Q: What surface does this nanobody cover on its target, a 2'-5' RNA ligase family protein from Cytophagales?

Target sequence: MPEKKEDKRKLYFIGIVPPSPVFEEALKIKQYVYAQYGSKGALKSPPHITLHMPFKWDELKEEKLVDLLNEFVSECPIKPFALRLKSFDCFEPRVIFIAVEKSESLLVLQQELNRFCKTNLNLFNATYKEHAYHPHLTVAFRDLKKPDFYKAWSEFKDKPFEGNFLVNEFVLLKHNGQVWEKFISFPLK

Starting nanobody: QVQLVESGGGLVRPGGSLRLSCAASGSDVALDAMGWYRQAPGKQRELVARIYIGGGIIYADSVKGRFTISRDNAKNAVYLQMNSLKPEDTAVYYCNALDFDGGSTDYWGQGTQVTVSS

Predicted structure:
Amino acid sequence: MPEKKEDKRKLYFIGIVPPSPVFEEALKIKQYVYAQYGSKGALKSPPHITLHMPFKWDELKEEKLVDLLNEFVSECPIKPFALRLKSFDCFEPRVIFIAVEKSESLLVLQQELNRFCKTNLNLFNATYKEHAYHPHLTVAFRDLKKPDFYKAWSEFKDKPFEGNFLVNEFVLLKHNGQVWEKFISFPLK
Amino acid sequence: QVQLVESGGGLVRPGGSLRLSCAASGSDVALDAMGWYRQAPGKQRELVARIYIGGGIIYADSVKGRFTISRDNAKNAVYLQMNSLKPEDTAVYYCNALDFDGGSTDYWGQGTQVTVSS
């Protein structure tokens, strides 16, 4: 076993934060879940769809991270694209989310970003090519107690939702020790 | 205080299968990620597989197509089905869990030996 050392790196992830009005619509659902079912875990981040799972990075080298992500987006062939959110689904019994309708552009963007991060940043990502990327916008998260999950899911499973927006950027999010915050945006094209 | 308990290691012949299990105790909520690392004698510890609470999965290239990771969020448990085992898979396998609440915290199990030998 290697000896433990205090880890002073900061925590980041990369995602899509929907614009208004979808942002506010999703946030209201996250707030509703907290008020009705007691799960506040999803409120520790803005509404988002993850492209690259959380990773640790030396804050002293933060400029390098940002510079390389700017390089990625400057060379990225993916142009802004429409994304459709529809209905609710779950990862039983802890997570309820707004489902993302299949989008080839989203899948390619996620795939290219992961390849770039592995190659240029030496970051392992949650997706290798063999397993499915499952985009989703979480509204009830891991602090949802099992009885409350089933109450919430019985309400949400047939509840309609629809949101459409243009994905014209992705965002680097940074954990401040308490919550996730938007840090830097990277416009497509 | 999160504690990880591994089981399922052992001795198996090449081409055989094993299933590793790991359960987390001491947390009232599901962990952000759970997975497996391995360390062979004289080698650095390497990631084998990781599964996030949202369903994202990572596999090491050396195990793709042979190993399958899964989790039971309700039990805070993670499983590794290892098929088509090779002598190169011989190592101590460590359960690992991540908790991003309030920062970044890694938890480690004590390890379970997997030996693939004729």

A: It covers a largely basic surface, including the target's Lys44, Lys56, Lys118 and Arg142, with nonpolar patches at Leu11, Met53 and Phe141. Residues are numbered sequentially along each chain, not by an antibody scheme. All structures here, and all verdicts on binding, are computed rather than measured.

Q: Should I expect Y52A/G54L to change how the starting nanobody binds?

A: Yes, for the worse, the predictions say. No reliable pose emerges. In CDR2, alanine removes the ring that rested on the target's Met53 and Ala126, while leucine adds bulk near its Phe91. Either could be responsible, and the starting design remains the current lead.

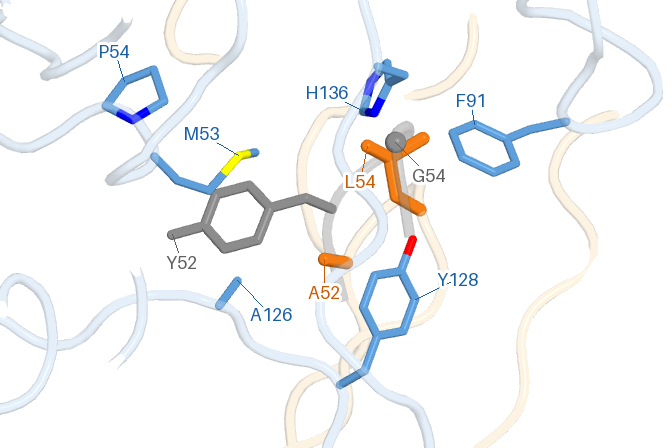
Y52A/G54L near the target's Met53, Phe91 and Ala126, with old side chains gray, new ones orange and target residues blue. Only one of the repeated predictions is pictured each time, with dashes for its possible hydrogen bonds; some don't hold up in repeat predictions, and the text doesn't count them.

Q: Is D32R/D99E likely to gain or lose affinity?

A: Likely to lose it, with no dependable pose. Asp32 in CDR1 and Asp99 in CDR3 both formed salt bridges with the target's Arg142. Reversing one charge and lengthening the other side chain plausibly disrupts that pairing.

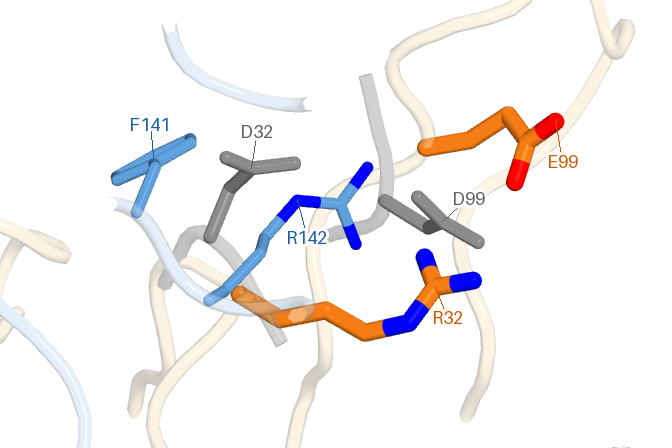
D32R/D99E overlaid on the earlier pose, beside the target's Phe141 and Arg142.

Q: Tell me if D28Y/A30Y compromises binding.

A: Yes, in the prediction, and the pose becomes uncertain. In CDR1, Asp28 grazed the target's Arg94 and Lys145, and Ala30's backbone hydrogen-bonded to its Arg142. Two large rings may not fit there.

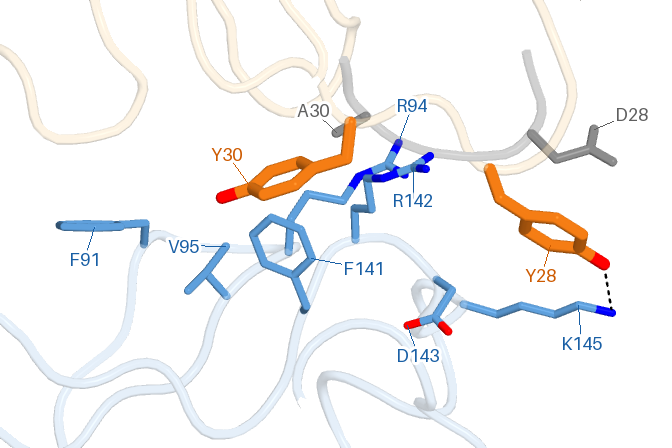
D28Y/A30Y near the target's Arg94, Arg142 and Lys145.

Q: Is G54E/F100Y worth pursuing?

A: Yes, it is predicted to bind far better and becomes the current lead. Gly54 hardly reached the target's Phe91; glutamate lies against Phe91, His136 and Phe141 and hydrogen-bonds to His136 and Thr138. In CDR3, Tyr100 keeps phenylalanine's contacts with the target's Leu11 and Pro54, adding Trp180 and a hydrogen bond from its own backbone to His175. Both replacements plausibly contribute.

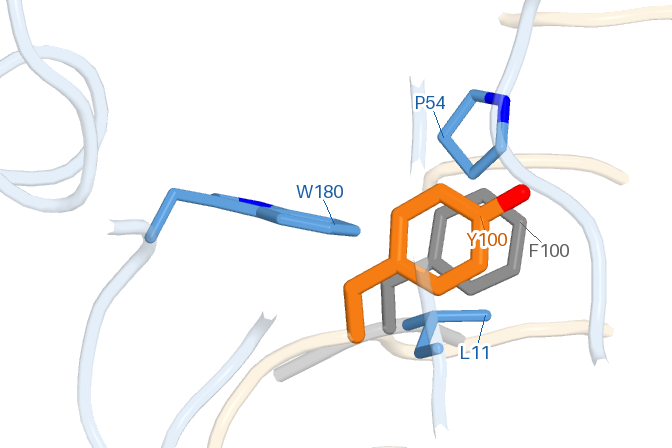
F100Y among the target's Leu11, Pro54 and Trp180.

Q: Would ordering L31V/I57Y give me a better binder?

A: No, an equivalent one is expected, so the current lead stays. Binder position 31 only brushes the target's Arg142 either way. In CDR2, Tyr57 keeps isoleucine's backbone hydrogen bond with the target's Thr127, lies along Thr127 to Lys129 and bonds to Lys129's backbone. These extra contacts bring no evident gain.

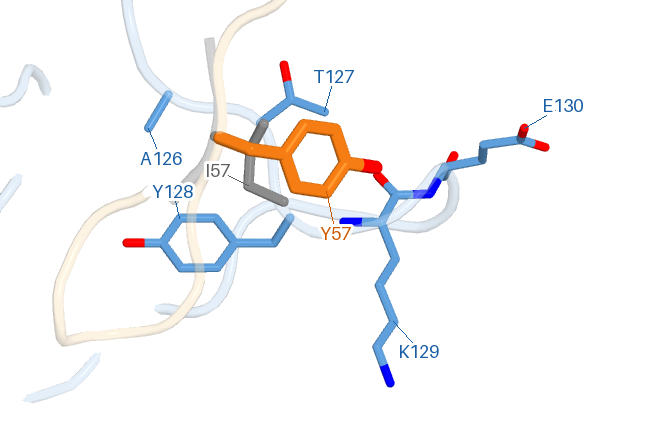
I57Y beside the target's Thr127, Tyr128 and Lys129.

Q: Does E54G/D106E make a better binder?

A: No, a worse one by prediction. Returning to Gly54 gives up the hydrogen bonds to the target's His136 and Thr138 and most of the aromatic contact. In CDR3, Glu106 loses aspartate's salt bridge with the target's Lys56. Either loss could matter.

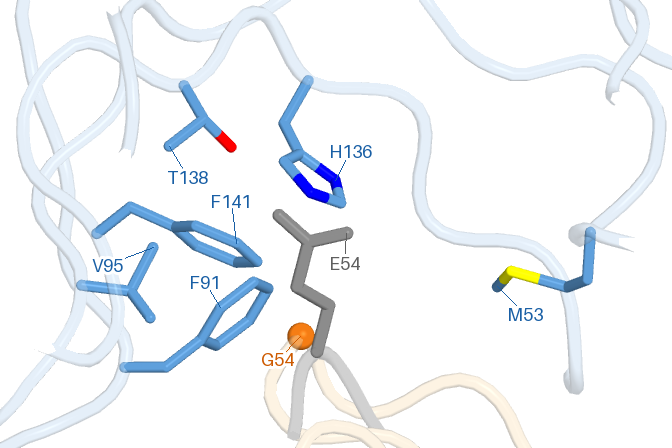
E54G near the target's Phe91, His136, Thr138 and Phe141.

Q: Should I expect D101S/D106E to leave binding intact?

A: No, expect it to weaken. In CDR3, Asp101 paired with the target's Lys44, which short, neutral serine scarcely reaches. This time Glu106 keeps the bridge to the target's Lys56, so the missing charge at 101 is the likelier cause.

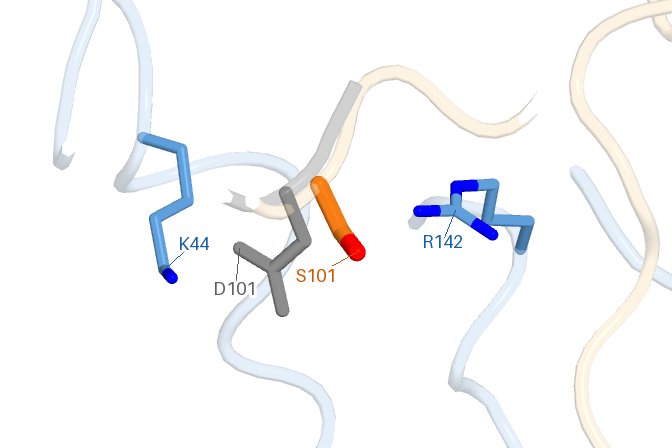
D101S near the target's Lys44 and Arg142.

Q: Is I53V/D101Y likely to gain or lose affinity?

A: Likely to lose a great deal, with no trustworthy pose. Valine shortens CDR2's Ile53, which nestled against the target's Val95, Phe141 and Arg142. Tyrosine, like serine before it, cannot form a salt bridge with the target's Lys44.

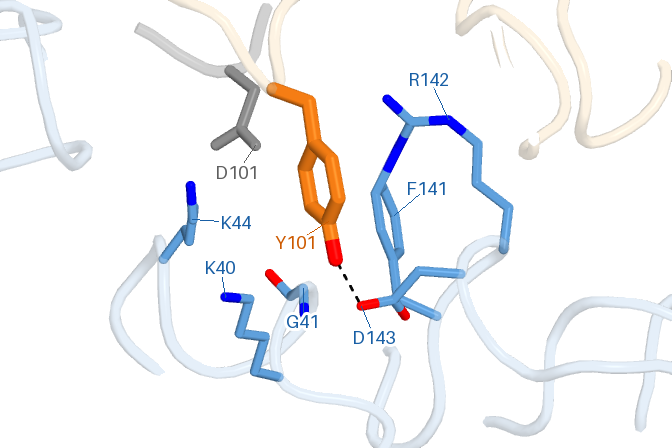
D101Y near the target's Lys44, Phe141 and Arg142.

Q: Tell me if A30G/G102I compromises binding.

A: It doesn't; predicted binding strengthens, making this the current lead. Gly30 gives up alanine's contact with the target's Arg94 but keeps its backbone hydrogen bonds to Arg142. The backbones of binder Asn73 and Ala74 now bond to that Arg94, and binder Ser104 bonds to the target's Arg9 backbone. In CDR3, Gly102 skimmed the target's His175 and Gly177, while isoleucine finds no lasting contact, so the gain may be indirect.

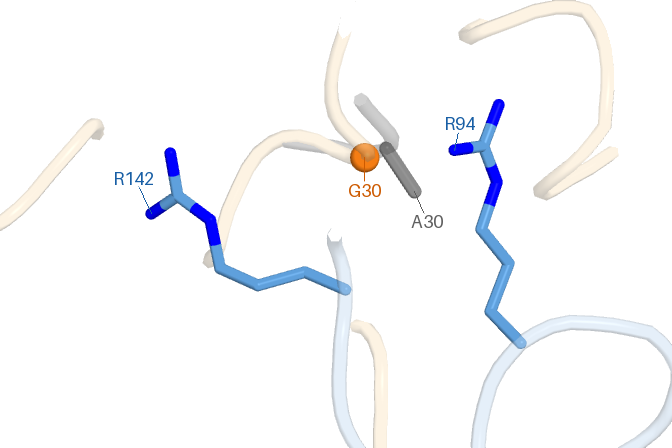
A30G beside the target's Arg94 and Arg142.

Q: Is G30S/I57L worth pursuing?

A: No, it is predicted to bind worse. Ser30 keeps the bonds to the target's Arg142 and adds one to Arg94, but binder Asn73 and Ala74 lose theirs to that same arginine. Leu57 also drops the backbone bond with the target's Thr127. The new bond apparently fails to repay these losses.

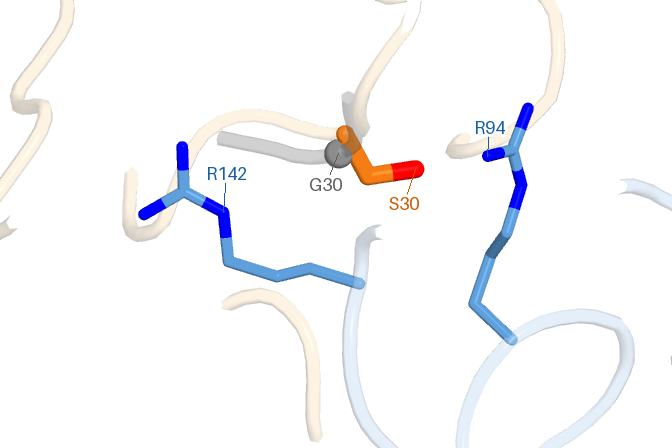
G30S beside the target's Arg94 and Arg142.

Q: Would ordering V29E/I58D give me a better binder?

A: Yes, a better one is expected, and it becomes the current lead. In CDR1, Val29 leaned on the target's Arg142 and Asp143; glutamate forms a salt bridge with Arg142, despite Asp143's like charge nearby. In CDR2, Asp58 keeps isoleucine's contacts with the target's Phe124 and Ala126 and adds a bond to Ala126's backbone. Binder Asp28 also engages the target's Arg94 and Lys145. Extra acidity seems to suit this basic surface.

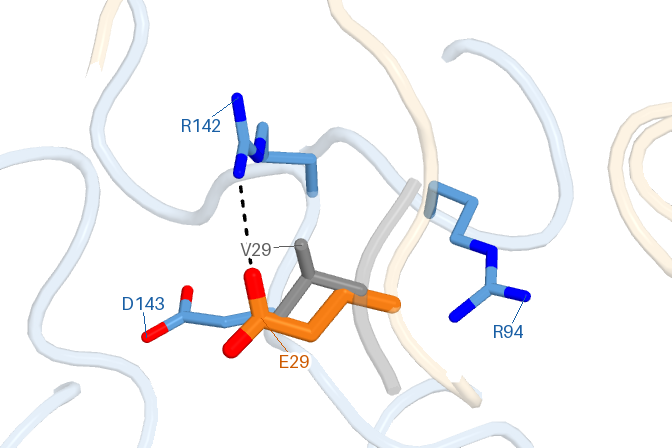
V29E near the target's Arg94, Arg142 and Asp143.

Q: Does D32Y/I53T make a better binder?

A: No, a far worse one in the modelling, which cannot place it reliably. Tyr32 forfeits the salt bridge to the target's Arg142, and threonine puts a smaller, polar side chain where Ile53 met the target's Val95 and Phe141.

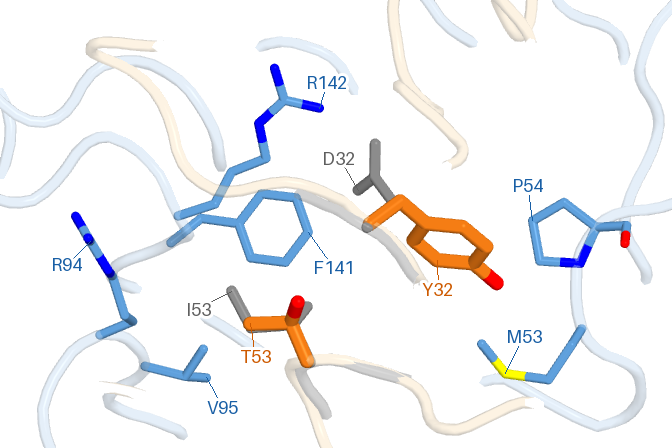
D32Y/I53T overlaid on the earlier pose, near the target's Val95, Phe141 and Arg142.

Q: Should I expect D32W/Y52K to change binding?

A: Yes, predicted binding is far worse, and the pose is unresolved. Tryptophan also removes Asp32's pairing with the target's Arg142, while lysine swaps the ring against its Met53 for a positive charge. Both binder positions look sensitive, though neither is changed alone.

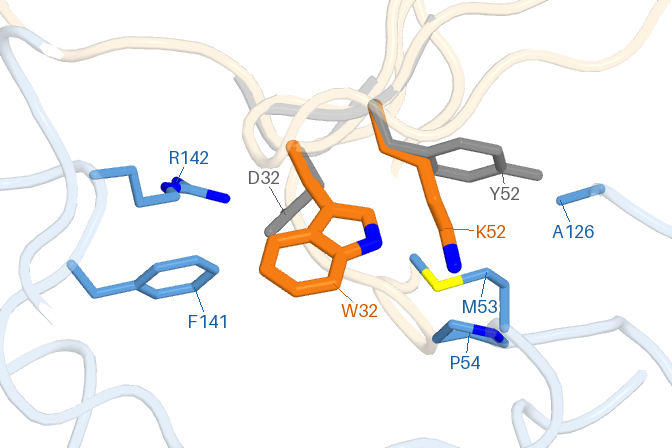
D32W/Y52K overlaid on the earlier pose, near the target's Met53 and Arg142.

Q: Is E54H/S104D likely to gain or lose affinity?

A: Likely to lose heavily, without a convincing pose. Histidine may be unable to copy Glu54's reach past the target's Phe91 and Phe141 to Thr138. In CDR3, Ser104 bonded to the target's Arg9 backbone and touched Asp7, which could repel an aspartate.

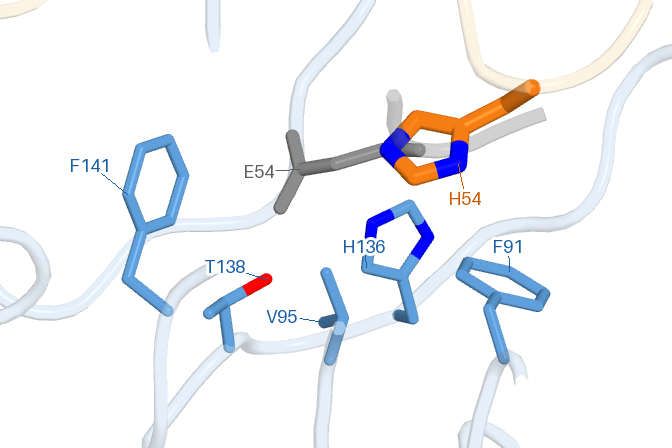
E54H near the target's Phe91, His136, Thr138 and Phe141.

Q: Tell me if G55R/L98A compromises binding.

A: It doesn't; computed binding improves, and this becomes the current lead. In CDR2, Gly55 had no stable contact, whereas arginine rests on the target's Phe91, a pairing that suits its flat, charged tip. CDR3 position 98 makes no lasting contact before or after, but binder Thr105 gains a bond to the target's Asp7 backbone. Either replacement could be helping.

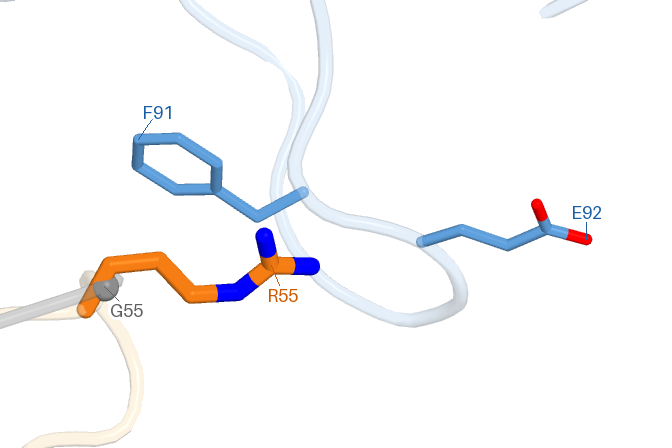
G55R beside the target's Phe91 and Glu92.

Q: Is D58N/S104L worth pursuing?

A: No, it is predicted to bind worse. Asp58 now touches the target's Asn125; asparagine sheds the charge and bonds to Phe124's backbone instead. Leu104 touches more of the target, including Lys10 and Leu11, but loses serine's bond to Arg9's backbone, and binder Thr105 loses its bond to the target's Asp7. Those polar links may matter more than the added bulk.

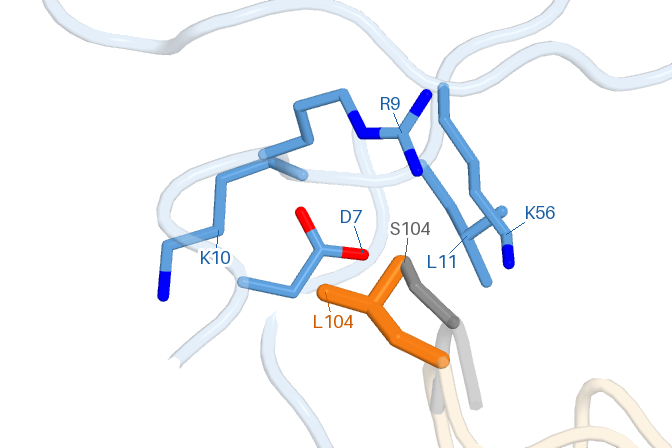
S104L among the target's Asp7, Arg9, Leu11 and Lys56.

Q: Which design comes out best overall?

A: The current lead, carrying V29E/A30G/G54E/G55R/I58D/L98A/F100Y/G102I. Its modelled interface is confident, and it is predicted to bind far better than the start.

Final nanobody: QVQLVESGGGLVRPGGSLRLSCAASGSDEGLDAMGWYRQAPGKQRELVARIYIERGIDYADSVKGRFTISRDNAKNAVYLQMNSLKPEDTAVYYCNAADYDIGSTDYWGQGTQVTVSS

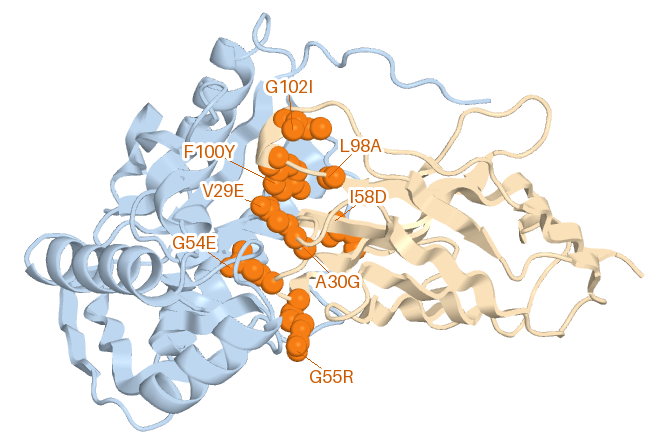
The final complex, with the target pale blue, the binder pale orange and side chains that differ from the start as orange spheres.

Q: What does this target want from a binder?

A: The predictions favor acids facing its basic residues: binder Glu29, Asp32 and Asp99 around the target's Arg142, Asp101 at its Lys44 and Asp106 at its Lys56. They favor Tyr52 against the target's Met53, Ile53 against its Phe141 and Tyr100 against its Leu11, Pro54 and Trp180. Binder Glu54 supplies both packing and hydrogen bonds near the target's His136 and Thr138, with Arg55 alongside on Phe91. Small residues seem to suit binder positions 30 and 104: glycine at the first, hydrogen-bonding serine at the second.

They argue against removing the acids at binder positions 32, 54 and 101, shrinking Ile53, losing Tyr52's ring or crowding position 30. Because the replacements come in pairs, each single-position preference remains an inference.